# Substitutions in a minibinder against a polymerase nucleotidyl transferase domain

A glutamine on a strand marks this binding site, which also takes in hydrophobic helical surfaces and a scattering of charged side chains. The target is a polymerase nucleotidyl transferase domain-containing protein from Hyphomicrobiales, and the binder is an 89-residue minibinder that meets it mainly through two helices.

Target sequence: MMSQDEIKRRILAMQSELQARGVSHIALFGSRARGDARPDSDVDLMIDVDDPRFSIIDLVGVEQDLSEHIGLPVQITLRRSLSERLARATRDERIELF

Starting binder sequence: MSFREKVLSYIEKVDRELNNFAKNGLNSDGYEDNVDLYKINVKVIVELARILRSDKEVIDKSLELIDKFIEVIPEEKEFFEEMKRILLQ

Predicted starting complex, target first:
């Protein structure tokens, strides 16, 4: 099973490209952040964007590029789209990458 | 990959995740968190599918997936039925 450190390293290798596309911050959350992931678990990422023109089409493209680069299924959620409950539930487990 | 292909791939990904959730996640810690994330995913699917609303395969697969969500998460039936109404608008 791919380690959390390897996942983090692969995401950070894309930092400049992601920032150029309007992604200002990424945090890992969910089972991969907690350390209780199964081998088939998704990589749950929470992102912030600083470009008001960042669209849902861009979100899907970024998710697919990250999944291809990491070699695991990726699920991206915009931080601004989180419910208040989910935002609170994930607050302590988040690993901020950039 | 074309935009159409990206949308179909996203629908397939969520479908695969739902199948796994139905097998493994219904009684797990984090059930409510997973349900919240799935509701976000379905909103994304509806937005994408409406961009491609003339595409029968995209619409049919989206409706089919939303019906699966109603089956697997029946307590959220009202939400998922609203997503179908929005999709078909």
């Amino acid at each position: 099973m791919m380690s959390q450190d390897e996942i983090k390293r692969r995401i950070l290798a894309m930092q400049s490209e992601l920032q150029a596309r309007g992604v200002s911050h990424i945090a890992l959350f969910g089972s991969r952040a907690r350390g209780d992931a199964r081998p088939d678990s998704d990589v749950d990422l929470m992102i912030d964007v600083d470009d008001p023109r960042f669209s849902i089409i861009d979100l899907v493209g970024v998710e697919q590029d990250l999944s291809e680069h990491i070699g695991l299924p990726v699920q991206i959620t915009l931080r601004r789209s989180l419910s208040e409950r989910l935002a609170r539930a994930t607050r302590d487990e988040r690993i901020e990458l950039f | 990959m074309s935009f159409r292909e990206k949308v179909l791939s996203y629908i397939e990904k969520v479908d695969r995740e739902l199948n796994n959730f139905a097998k493994n996640g219904l009684n797990s810690d984090g059930y409510e968190d997973n349900v919240d994330l799935y509701k976000i995913n379905v909103k994304v699917i509806v937005e994408l599918a409406r961009i491609l609303r003339s595409d029968k395969e995209v619409i049919d697969k989206s409706l089919e997936l939303i019906d699966k969500f109603i089956e697997v998460i029946p307590e959220e039936k009202e939400f998922f039925e609203e997503m179908k109404r929005i999709l078909l608008q």

All structures and effects on binding described here come from computational prediction, not from measurement at the bench. Each mutant carries one substitution in the working design, meaning the best binder so far.

## Methionine in place of Val44

Val44, on the binder's second helix, rests against the target's Ile56. With methionine here, the mutant is expected to be a weaker binder than the starting design, so valine stays. The mutant cannot be placed reliably on the target, but a longer side chain may fit poorly where compact valine sits.

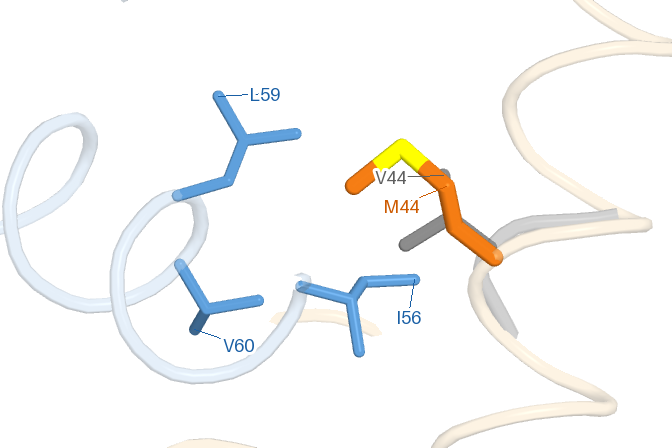
Methionine (orange) in place of binder Val44 (gray), with target Ile56, Leu59 and Val60 in blue. Throughout, dashed lines are the polar contacts of just the one model drawn; a bond that most other predictions lack is treated as absent in the text.

## Glycine in place of Glu32

Earlier in the same helix, Glu32 holds the target's Arg85 through a salt bridge and a backbone hydrogen bond. A weaker binder is expected from this substitution, and it is set aside. The new contacts are uncertain, though glycine both removes the charge and tends to loosen helices, and either could contribute.

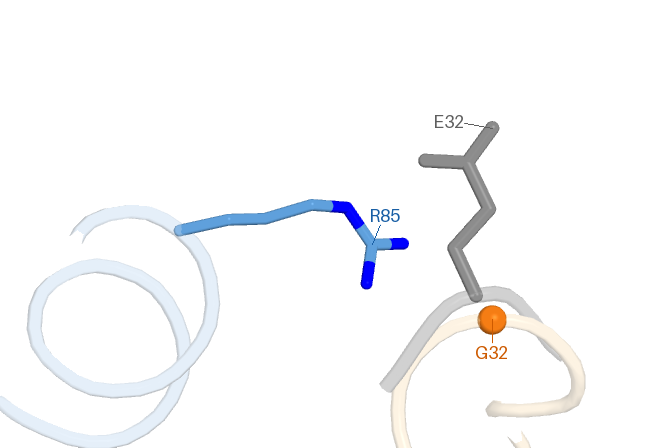
Glycine in place of binder Glu32, beside target Arg85.

## Glutamate in place of Leu48

The binder's Leu48, a helical turn beyond Val44, lies against target Ile56 and Val60. This mutant is expected to be a much weaker binder, so leucine remains. No dependable bound arrangement emerges. The likely difficulty is that a carboxylate pressed against hydrocarbon gives up water and gains no polar partner.

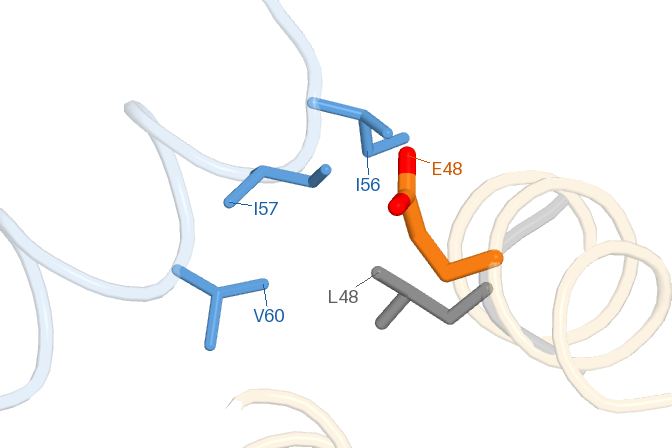
Glutamate in place of binder Leu48, overlaid on the working design's pose, with target Ile56, Ile57 and Val60.

## Aspartate in place of Asn41

Midway along the binder's second helix, Asn41 hydrogen bonds to Gln75, the glutamine on the target's strand. Aspartate has nearly the same shape, yet is expected to give a much weaker binder and is dropped. Its placement is unresolved, but it loses the amide's hydrogen bond donor and may bring negative charge too near target Asp44.

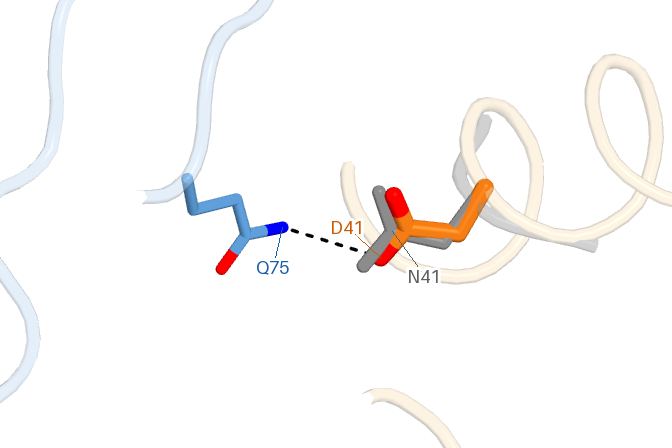
Aspartate in place of binder Asn41, beside target Gln75.

## Arginine in place of Asn41

The working design still has Asn41 bonded to target Gln75. With arginine, it is expected to be a much stronger binder, and this mutant becomes the working design.

Arg41 lies along Gln75 and forms a salt bridge with target Asp44. Elsewhere, the binder's N-terminal end gains contacts with target Val60 and Gln64, while some with target Arg85 and Leu86 lapse. Pairing with Asp44 plausibly explains why positive and negative side chains fare so differently here.

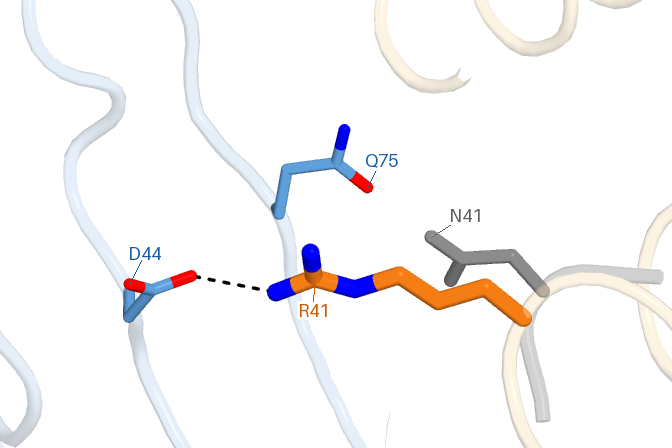
Arginine in place of binder Asn41, with target Asp44 and Gln75.

## Tyrosine in place of Gly30

Gly30 sits in a binder loop and has no lasting contact with the target. The tyrosine mutant is expected to be a stronger binder, so Tyr30 is carried forward with Arg41.

The tyrosine leans on target Arg34 and hydrogen bonds to it. Binder Asn20 also gains a hydrogen bond to target Arg38, and the contacts around target Arg85 rearrange. The benefit could come from the new contacts or simply from replacing a very flexible glycine.

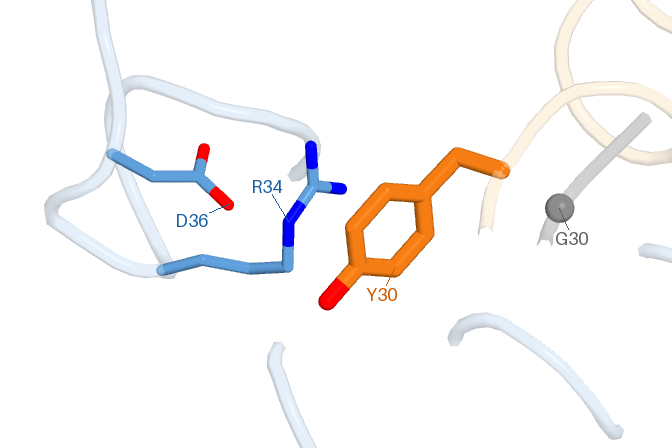
Tyrosine in place of binder Gly30, with target Arg34 and Asp36.

## Glutamine in place of Glu17

On the binder's first helix, Glu17 sits close to the like charges of target Asp42 and Asp44. Glutamine is expected to make a stronger binder and joins the working design.

Gln17 hydrogen bonds to target Asp42 and Gln75. The binder's Tyr10 and Lys13 also gain hydrogen bonds to Gln75, although its Arg41 loses one. A neutral amide probably relieves repulsion while keeping glutamate's reach and supplying a donor.

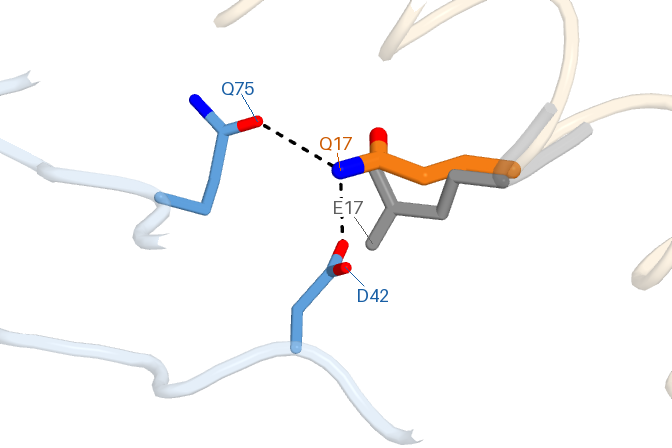
Glutamine in place of binder Glu17, with target Asp42 and Gln75.

## Tyrosine in place of Lys13

A turn earlier, binder Lys13 forms a salt bridge with target Glu63 and hydrogen bonds to target Gln75 and the Val74 backbone. The expectation for tyrosine is a much weaker binder, and lysine is retained.

The ring meets target Pro73 and keeps the backbone bond, but the links to Glu63 and Gln75 disappear, as does binder Tyr10's bond to Gln75. Added packing apparently cannot replace this polar network.

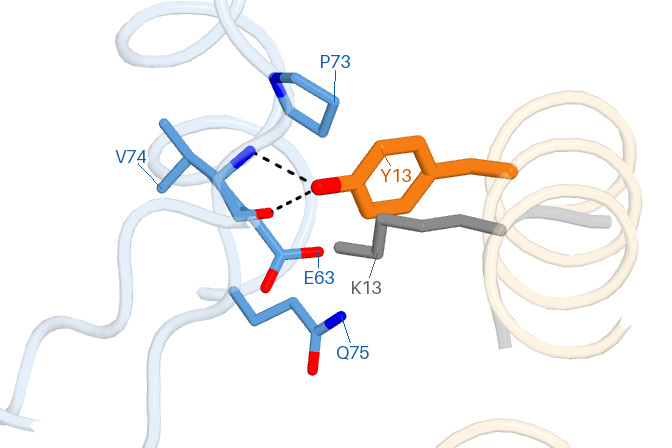
Tyrosine in place of binder Lys13, with target Glu63, Pro73, Val74 and Gln75.

## Arginine in place of Lys13

This substitution replaces the same lysine, which links target Glu63, Val74 and Gln75. The mutant is expected to be about as strong a binder, leaving the working design unchanged. Arginine reproduces the salt bridge and hydrogen bonds, suggesting that a long, positively charged donor matters more than its exact shape.

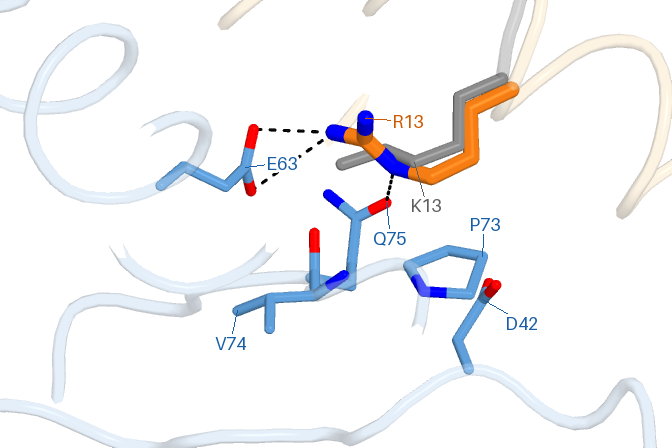
Arginine in place of binder Lys13, with target Asp42, Glu63, Pro73, Val74 and Gln75.

## Valine in place of Arg41

Binder Arg41 pairs with target Asp44 and rests on target Gln75. Here a much weaker binder is expected, so arginine stays. The mutant has no trustworthy bound structure, but short, nonpolar valine cannot form a salt bridge, which fits a preference for positive charge at this position.

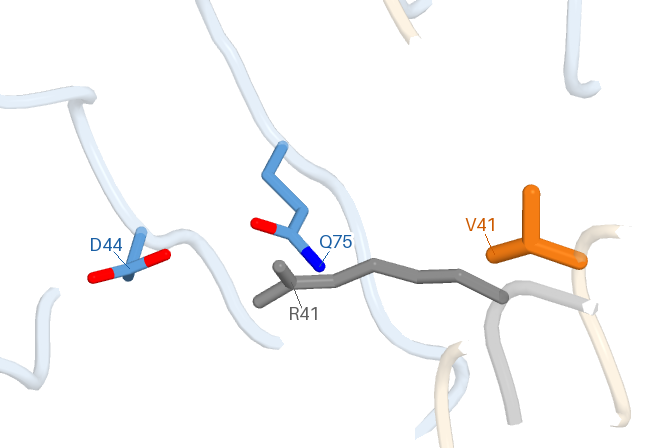
Valine in place of binder Arg41, with target Asp44 and Gln75.

## Aspartate in place of Tyr30

In the binder's loop, Tyr30 touches and hydrogen bonds to target Arg34. Aspartate is expected to yield a comparable binder, and tyrosine is kept.

Asp30 makes no persistent contact with the target, so the contacts do not explain this tolerance. The earlier gain may owe more to removing glycine than to engaging Arg34.

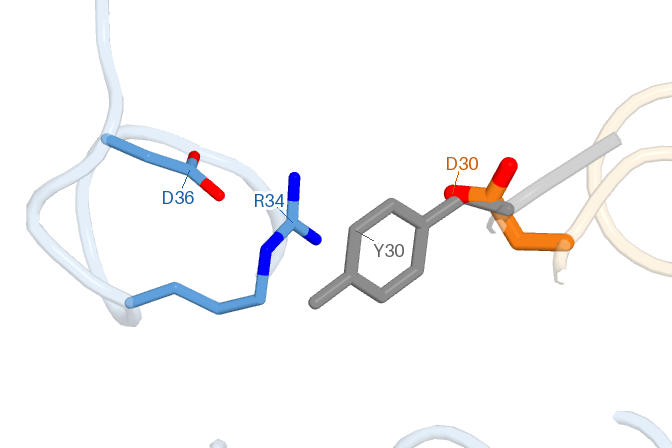
Aspartate in place of binder Tyr30, with target Arg34 and Asp36.

## Arginine in place of Tyr30

Binder Tyr30, still against target Arg34, now gives way to a positive side chain. Neither a stronger nor a weaker binder is expected, and the working design stands. Arg30 lies against the like-charged Arg34 and forms a salt bridge with target Asp36. These effects may offset each other, though tolerance of either charge suggests an undemanding position.

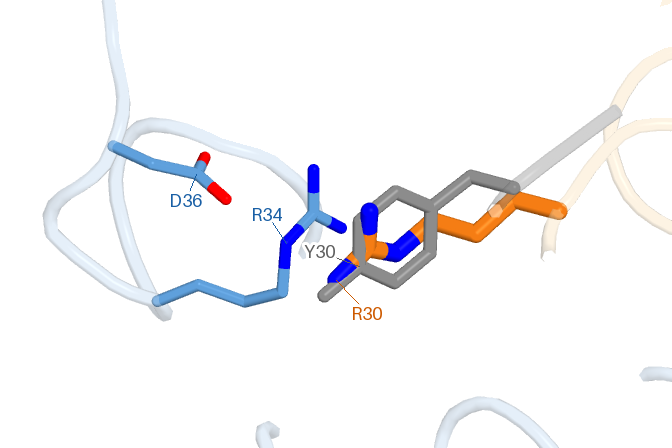
Arginine in place of binder Tyr30, with target Arg34 and Asp36.

## Lysine in place of Gln17

The binder's Gln17 hydrogen bonds to target Asp42 and Gln75. The lysine mutant is expected to be a weaker binder and is not adopted.

Lys17 forms salt bridges with target Asp42 and Asp44, but Gln75 loses its hydrogen bonds to binder positions 10, 13 and 17. That network seems to be worth more than the added charge pairs.

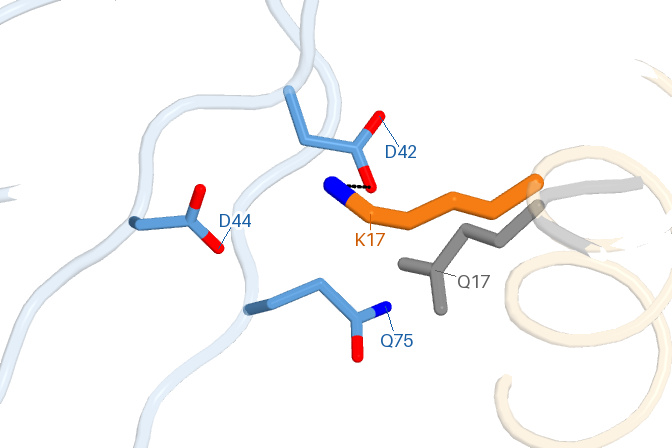
Lysine in place of binder Gln17, with target Asp42, Asp44 and Gln75.

## Leucine in place of Ile40

Ile40, on the binder's second helix, nestles against target Thr77, Ser81 and Leu82. Its isomer is expected to give a binder of similar strength, so isoleucine remains. Leu40 keeps only the Ser81 contact, which suggests that the exact packing is not critical when hydrophobic bulk is preserved.

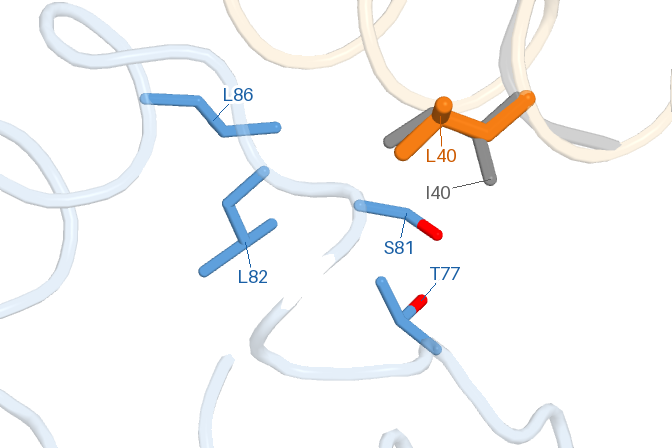
Leucine in place of binder Ile40, with target Thr77, Ser81, Leu82 and Leu86.

## Aspartate in place of Lys13

Binder Lys13 reaches target Glu63, Gln75 and the backbone of Val74. With the charge reversed, the design is expected to be a weaker binder, and lysine stays.

Asp13 only grazes Gln75, and binder Tyr10 loses its hydrogen bond there. Aspartate is probably too short to span these partners, and its charge rules out a salt bridge with Glu63.

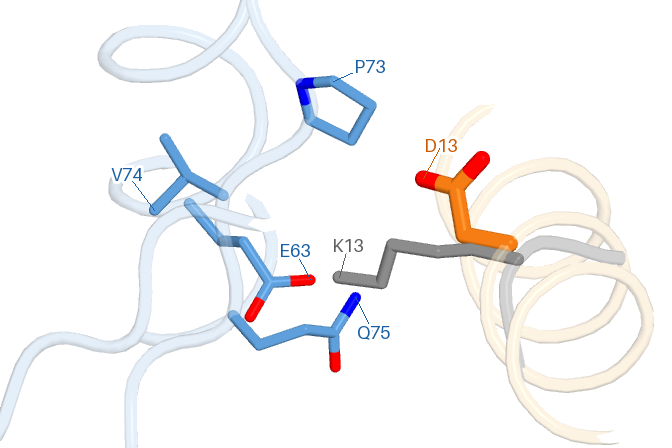
Aspartate in place of binder Lys13, with target Glu63, Pro73, Val74 and Gln75.

## Tyrosine in place of Gln17

The amide of binder Gln17 connects target Asp42 and Gln75. A weaker binder is expected with tyrosine, so glutamine is retained.

The ring lies across target Asp42, Pro73 and Gln75 without hydrogen bonding to them. Binder Arg41 regains a bond to Gln75, but binder Tyr10 and Lys13 lose theirs. As with lysine here, disruption of that network is the likely cost.

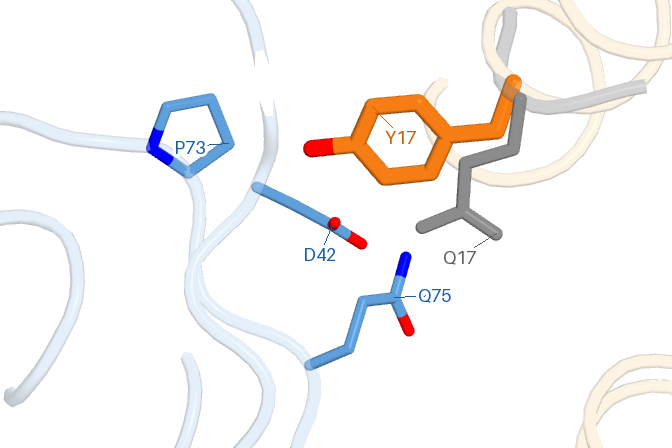
Tyrosine in place of binder Gln17, with target Asp42, Pro73 and Gln75.

## The final design and what the target wants

The best design of the series has glutamine in place of Glu17, tyrosine in place of Gly30 and arginine in place of Asn41. It is expected to be a much stronger binder than the starting design, and its interface is predicted with confidence.

Final binder sequence: MSFREKVLSYIEKVDRQLNNFAKNGLNSDYYEDNVDLYKIRVKVIVELARILRSDKEVIDKSLELIDKFIEVIPEEKEFFEEMKRILLQ

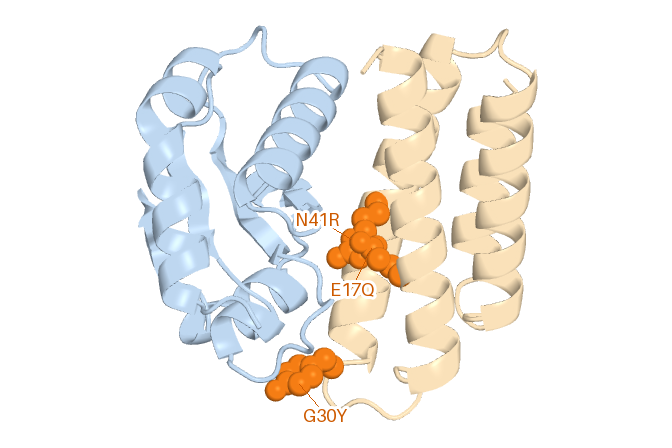
The final complex, with the target pale blue, the binder pale orange, and the substituted side chains Gln17, Tyr30 and Arg41 as orange spheres.

The predictions favor a polar network around the target's Gln75, supplied by the binder's Tyr10, a lysine or arginine at position 13 that also pairs with target Glu63, and a neutral amide at position 17. At binder position 41, they favor arginine reaching to target Asp44.

On either side, they favor keeping the binder's compact Val44 and hydrophobic Leu48 against the patch around target Ile56, and its Glu32 beside target Arg85. Binder position 40 accepts isoleucine or leucine, and position 30 does about equally well with tyrosine, aspartate or arginine.

The binder substitutions predicted to cost most are negative charge at 41 or 48, valine at 41 and tyrosine at 13. The predictions also disfavor glycine at 30 or 32, methionine at 44, aspartate at 13, and glutamate, lysine or tyrosine at 17, where even new salt bridges do not appear to repay the loss of hydrogen bonds to the target's Gln75.